Client: The target is nicotinate-nucleotide adenylyltransferase from an uncultured bacterium: MIQKIAIYWGAFDPPQLAHETIIKEAIHKLWLNKLYIVPSWPHAFKEFKTSTENRKKIMEIFVDSIDSDKVELCDVFLDGKIKNTTLETDRYFKEKLWFSPYQIFGSDLIDSMWLWDPSGEVAMRLPKIIVKRPWFEINVLKIANFIIFDPFADANISELSSTQVRENIKKNIFTWMNPALALYIRENWIYL

The starting minibinder is: SIDEKIEKIAVETFKYAVKKGDLKLLDIAMESVFIILKENPKLGIKIHKKIFKYAEKNAEPKILRKFYRYADIFEPIVMERGISN

Predicted complex (target, then binder):
């Protein structure tokens, strides 16, 4: 039996409808057997930082809201005990699975991937699913071992960023995220 | 200092892109910021904070939306480098 396993590494700070769309469409259209959601930590910018407890709960609410037995939260990197690089993430899953799963990346990350130290060279050659994002063309000459995928039907969702969502929250605007997550963020004064 | 001159040029290049409302100029400006971030992470972060404040006050919506995507791109670069210190 061939297992189609992917991981989706990212900050998810907070997760938003573009993340949700990518996850749901990848499972359905790419026939994934399993998709691991791998939030990164520590957050490099102190002005964007929220507590580890809040990050854990946010990710639990988000993953629960997907409501799929094919989606699993992998929070082993959240407490900072293991370095959260693309290389260490691949090592963790390769040991668990005996092969390197596909890693999902937005097309917006490809041109800057060579800047990832120490992971950049490795990331360019590892199995990857590249999600088309607006404004960012994919230079396939710089990467190997990839599948290109476009999950978006709505330009407004495809253009989302967690930075925009955080700035909206400061204005008491909770558009573009799951309602249960929005409620938790508002009630706990997160991102203010 | 050299760092102060680099910072001034990068910030002014970004401000020019915002004033023109030109997405290609924005790309050029952000490319410079990412190169600076690679060579001098502390300076790159400082520049990013300054251009972020400027964009929020001055950028038209189409520029601001793409700039926010660049802000999301910036985070993993800093995390990868901060971890490997």

Consultant: All structures and effects of edits here come from prediction, not measurement.

Client: What does Arg69Gln + Phe74Glu do to the binder?

Consultant: Computed binding goes down. Binder Arg69 forms a salt bridge with target Asp108 and lies against target Trp135 and Phe136, while binder Phe74 has no consistent partner. The mutant cannot be placed reliably, possibly because it loses that charge pair.

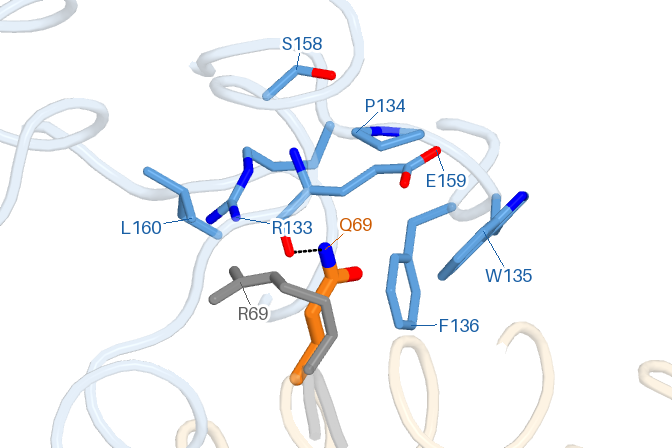
Arg69Gln near target Trp135 and Phe136, with the old side chain gray, the new one orange and target residues blue. Here and below, any dashes link polar atoms that lie close in one sampled model; the text goes by what most predictions agree on, which may be fewer bonds.

Client: What about Lys38Glu + Glu75Gln?

Consultant: It ranks lower than the parent, still the starting design. Binder Lys38 rests on target Trp114 and Leu115, and binder Glu75 pairs with target Arg166. Neutral glutamine cannot keep that salt bridge, though the mutant's position is uncertain and either edit could be responsible.

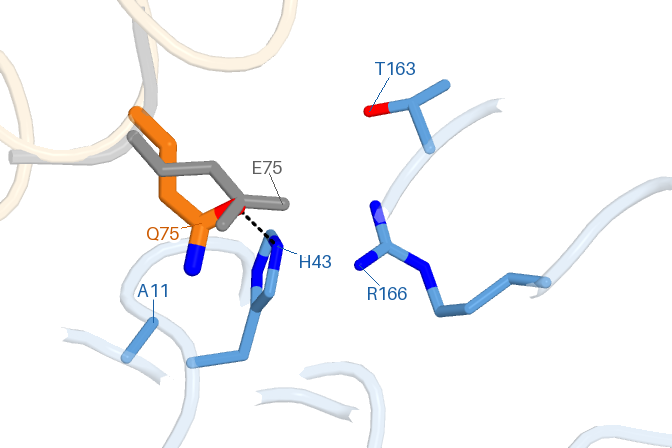
Glu75Gln beside target His43 and Arg166.

Client: And Glu56Tyr + Tyr68His + Met79Leu?

Consultant: These are expected to hurt. In the parent, Glu56 sits by target Glu167, Tyr68 covers target Thr163, Gln164 and Glu167, and Met79 meets target Ser40. The smaller histidine may cover that helix less well, but no dependable complex emerges to show it.

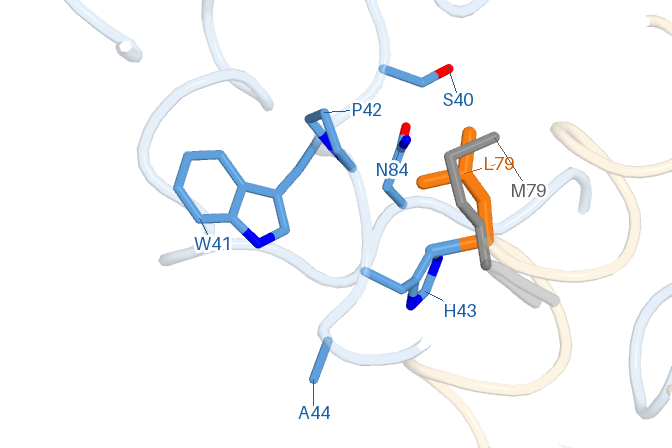
Met79Leu near target Ser40 and His43.

Client: How does Lys38Ile + Arg65Asn + Ile77Pro fare?

Consultant: It ranks far worse, with no trustworthy placement. Binder Lys38 and Ile77 both touch target Leu115 in the parent, and Arg65 pairs with target Glu159. Asparagine removes that charge, and proline probably distorts the binder's fourth helix, which supplies most contacts.

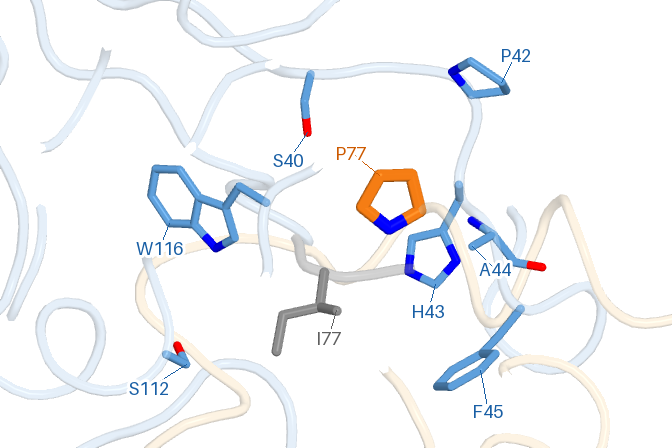
Ile77Pro laid onto the parent's pose, with target Phe45, Ser112 and Trp116.

Client: What happens with Glu56Leu + Arg65Lys?

Consultant: Computed binding goes up, and this mutant becomes the parent. Binder Leu56 still touches target Glu167, but without glutamate's negative charge, which plausibly relieves repulsion. Binder Lys65 keeps the salt bridge to target Glu159 and adds contact with target Trp135. Elsewhere, binder Glu75 now reaches target Phe45. The two edits' contributions cannot be separated.

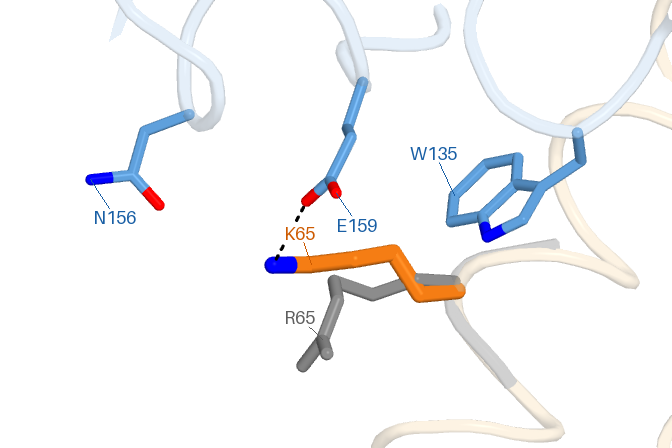
Arg65Lys with target Trp135 and Glu159.

Client: On that parent, what about Tyr68Pro + Ile83Phe?

Consultant: The mutant ranks much lower, and its placement is unresolved. Binder Ile83, in a loop, only grazes target Ala44. Proline seems the likelier cause, since it removes the ring lying on target Thr163, Gln164 and Glu167 and cannot donate a helical backbone hydrogen bond.

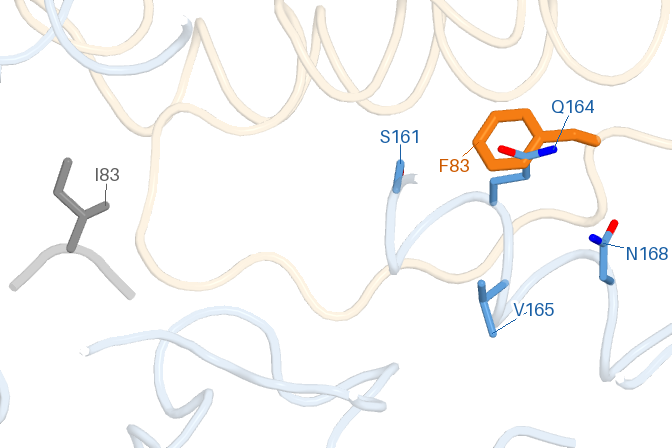
Ile83Phe overlaid on the parent's pose, with target Gln164 and Asn168.

Client: And Lys49His + Val78Glu?

Consultant: Computed binding drops sharply. Binder Lys49 hardly reaches target Glu47, whereas Val78 sits against target Ala44 and Phe45. A carboxylate would probably suit that nonpolar patch poorly, although the new contacts are unknown.

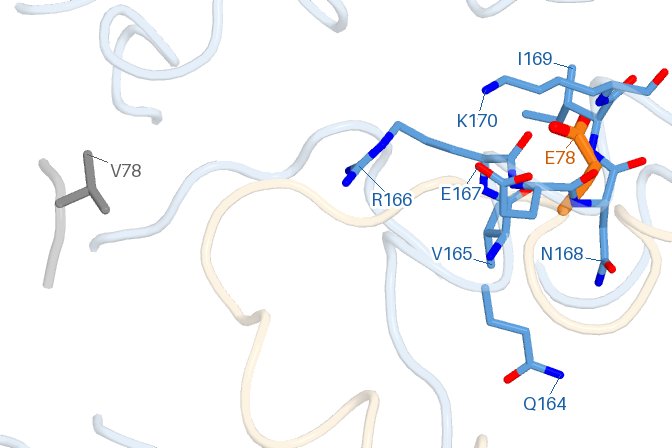
Val78Glu superimposed on the parent's pose, with target Arg166 and Glu167.

Client: What does Arg69Gly + Pro76Gly do?

Consultant: It is expected to hurt badly, and no clear arrangement emerges. The parent's Arg69 pairs with target Asp108 and hydrogen-bonds to the backbone of target Leu160, while Pro76 meets target Trp9 and Trp116. Glycines strip away those side chains and may loosen the helix.

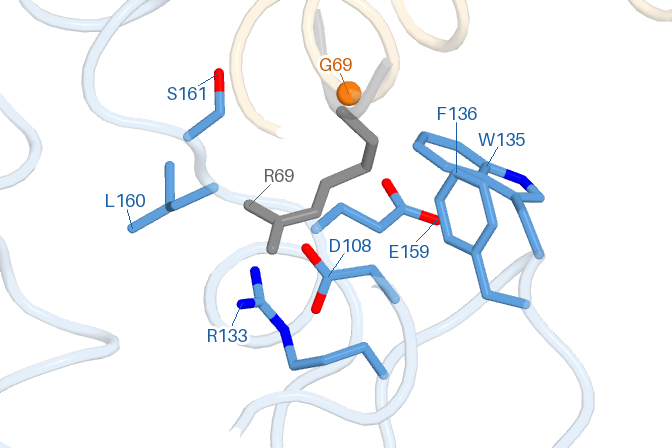
Arg69Gly with target Asp108, Trp135 and Leu160.

Client: How about Lys66Gln + Glu80Asp + Ile83Pro?

Consultant: That ranks far lower, without a reliable complex. Binder Lys66 lies on target Trp135 and Phe136, and binder Ile83 is peripheral. Binder Glu80 hydrogen-bonds to target Thr86 and Ser119; aspartate keeps the charge but may be too short to reach them.

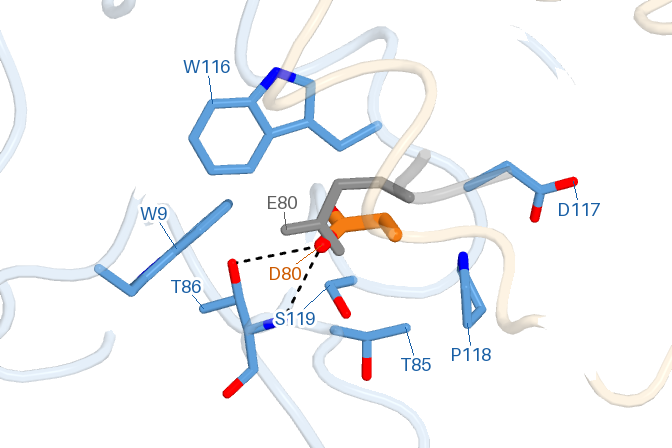
Glu80Asp among target Thr86, Trp116 and Ser119.

Client: And Lys49Arg + Ile73Trp?

Consultant: Computed binding falls steeply. Binder Arg49, like the lysine, only skims the target. Binder Trp73 retains isoleucine's contacts with target Asp108, Leu109 and Phe136, adds target Ser112 and hydrogen-bonds to that aspartate. These richer contacts do not explain the loss.

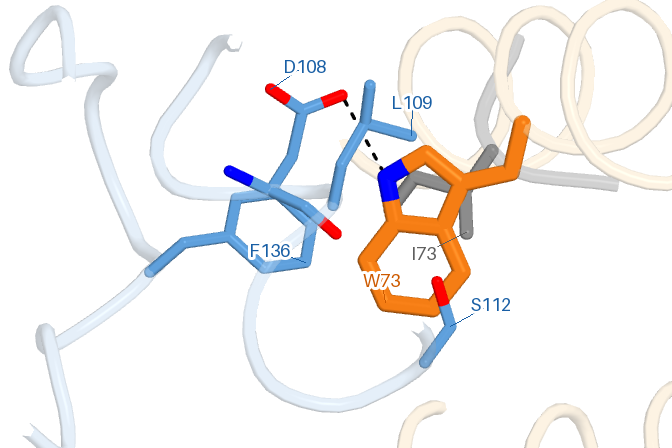
Ile73Trp with target Asp108, Leu109, Ser112 and Phe136.

Client: What about Lys38Ile + Phe52Leu + Lys66Asn?

Consultant: It ranks much worse. The parent's Lys38 touches target Trp114 and Leu115, Phe52 touches target Thr163 and Glu167, and Lys66 touches target Trp135 and Phe136. Shorter side chains could thin all three patches, but the mutant's position is too uncertain to tell.

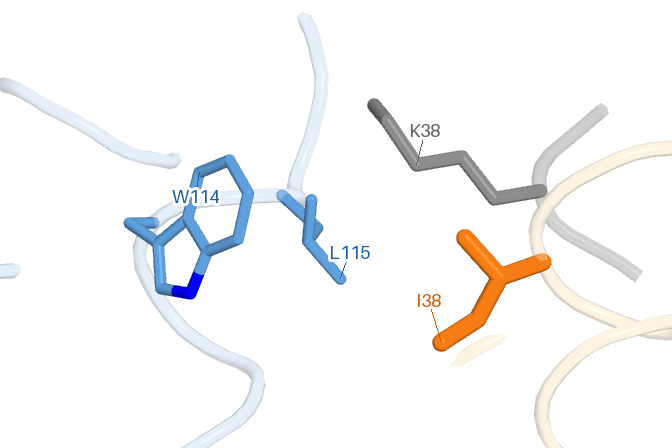
Lys38Ile beside target Trp114 and Leu115.

Client: How does Lys49Ser + Lys65Gln + Lys66Gly do?

Consultant: These edits are expected to hurt greatly, leaving no credible placement. Binder Lys49 has little contact to lose. However, Gln65 cannot form the salt bridge to target Glu159, and Gly66 has no side chain to lay across target Trp135 and Phe136, so both may contribute.

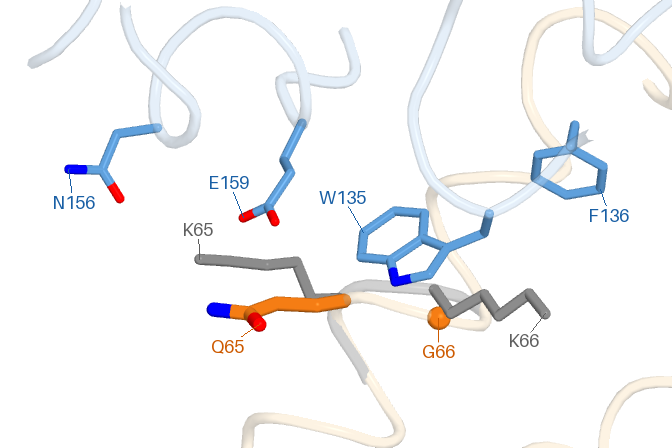
Lys65Gln + Lys66Gly laid onto the parent's pose, with target Trp135, Phe136 and Glu159.

Client: And Lys38Arg + Leu56Met?

Consultant: The mutant ranks lower. Both binder positions keep their partners: target Trp114 and Leu115 for Arg38, and target Glu167 for Met56. Binder Glu75 loses touch with target Phe45, but the contacts otherwise offer little explanation.

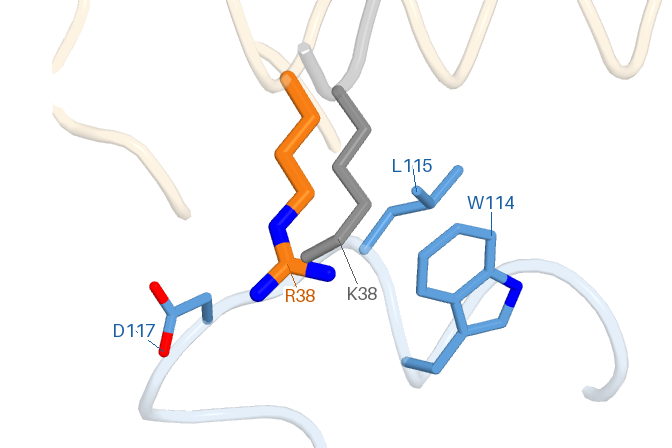
Lys38Arg near target Trp114, Leu115 and Asp117.

Client: What happens with Leu56Gln + Arg69Gln?

Consultant: Computed binding goes far down, and the complex is poorly defined. Glutamines replace the leucine against target Glu167 and the arginine paired with target Asp108. Arg69Gln has now appeared in two losing mutants, which suggests the arginine matters without isolating it.

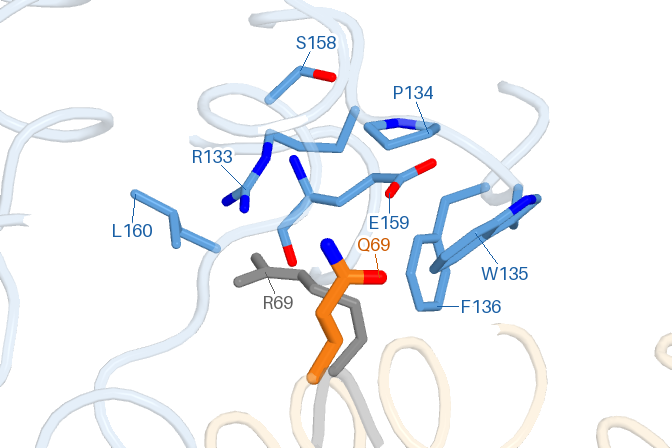
Arg69Gln with target Arg133, Trp135 and Phe136.

Client: What about Tyr68His + Arg69Tyr + Arg81Tyr?

Consultant: It ranks far worse and cannot be positioned with confidence. Binder Arg81 only brushes target Leu115 and Asp117. Likelier costs are the smaller ring against the target's Thr163 helix and the missing charge opposite target Asp108.

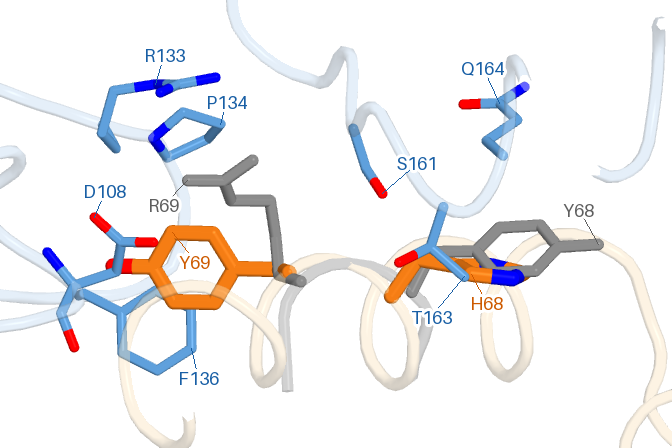
Tyr68His + Arg69Tyr overlaid on the parent's pose, with target Asp108, Phe136 and Thr163.

Client: And Leu56Tyr + Phe74Trp?

Consultant: This pair is expected to hurt. Binder Trp74 stays on target Phe45, as phenylalanine does in this parent, but Tyr56 only grazes target Glu167 and Lys171, perhaps fitting less snugly than leucine. Binder Arg69 also loses its hydrogen bond to target Leu160, and Glu75 its contact with target Phe45, though nearby target Ser161 and Ser162 gain contacts.

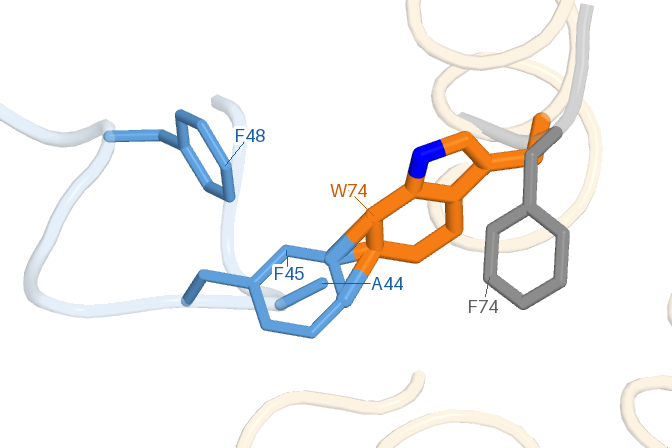
Phe74Trp near target Ala44, Phe45 and Phe48.

Client: How about Lys49Arg + Arg69Leu + Phe74Trp?

Consultant: Computed binding goes down. Binder Arg49 gains a salt bridge to target Glu47. Binder Leu69 still lies on target Trp135 and Phe136 but gives up the polar links to target Asp108 and Leu160, and Trp74 has no steady hold on target Phe45. The new charge pair apparently fails to compensate.

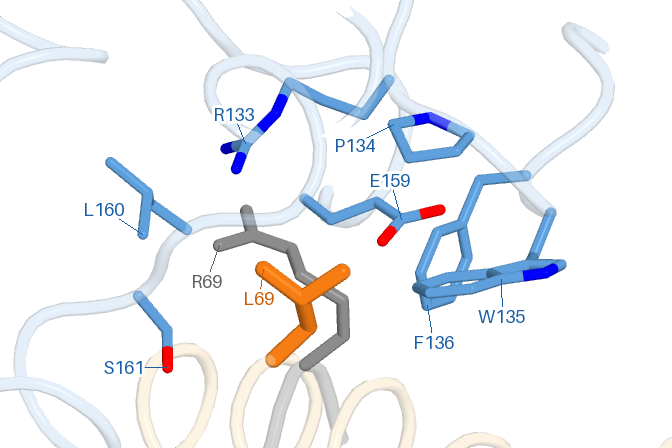
Arg69Leu with target Trp135, Phe136 and Ser161.

Client: What does Lys38Tyr + Tyr68Phe + Pro76His do?

Consultant: It ranks far higher, and all three edits are kept. Binder Tyr38 holds target Leu115 while leaving target Trp114. Binder Phe68 preserves the contacts with target Thr163, Gln164 and Glu167, so the hydroxyl looks dispensable. Binder His76 keeps target Trp9 and Trp116 and adds target Leu109; replacing proline may both fill that space and steady the helix. Further along, binder Met79, Glu80 and Arg81 gain contacts with target Ala11, Trp9 and Trp116, respectively. No single edit can take the credit.

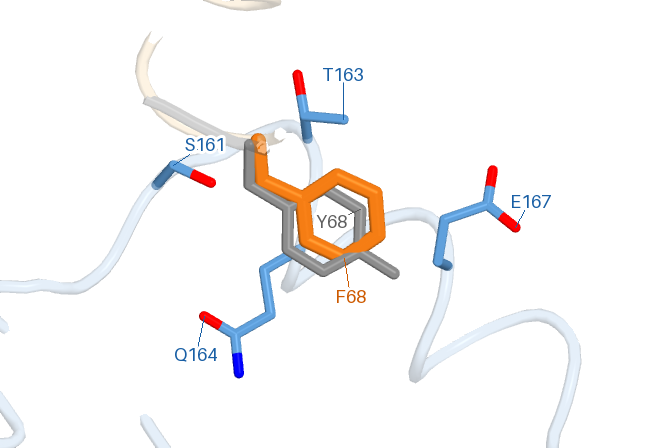
Tyr68Phe against target Thr163, Gln164 and Glu167.

Client: Which design is best overall?

Consultant: The one carrying Lys38Tyr + Glu56Leu + Arg65Lys + Tyr68Phe + Pro76His. It ranks far better than the start, with a confidently predicted interface: SIDEKIEKIAVETFKYAVKKGDLKLLDIAMESVFIILYENPKLGIKIHKKIFKYALKNAEPKILKKFFRYADIFEHIVMERGISN

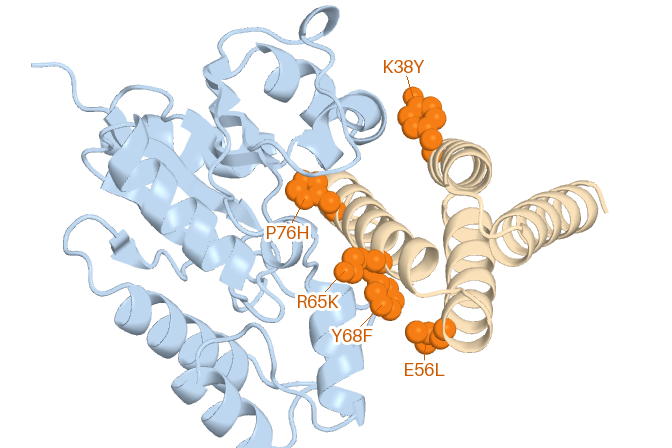
The final complex, target pale blue and binder pale orange, with side chains that differ from the start as orange spheres.

Client: So what does this target want from a binder?

Consultant: The predictions favor an intact fourth helix with well-placed charges: binder Lys65, Arg69 and Glu75 opposite target Glu159, Asp108 and Arg166, respectively. Binder Asp72 supplies hydrogen bonds to target Ser162 and Thr163, and the longer Glu80 reaches target Thr86 and Ser119.

Around these, they favor binder rings at 52 and 68 and an uncharged leucine at 56 along the target's Glu167 helix. Long binder side chains at 65, 66 and 69 cover the target's Trp135 and Phe136 patch, and binder His76 sits against target Trp9, Leu109 and Trp116. Binder Tyr38 and Ile77 meet target Leu115, while binder Phe74 and Val78 offer nonpolar surface to target Phe45.

They disfavor new prolines or glycines in that helix, lost salt bridges, an acid at 78, a shorter acid at 80 and tryptophan at 73 or 74. Because every mutant combines edits, each of these preferences remains an inference.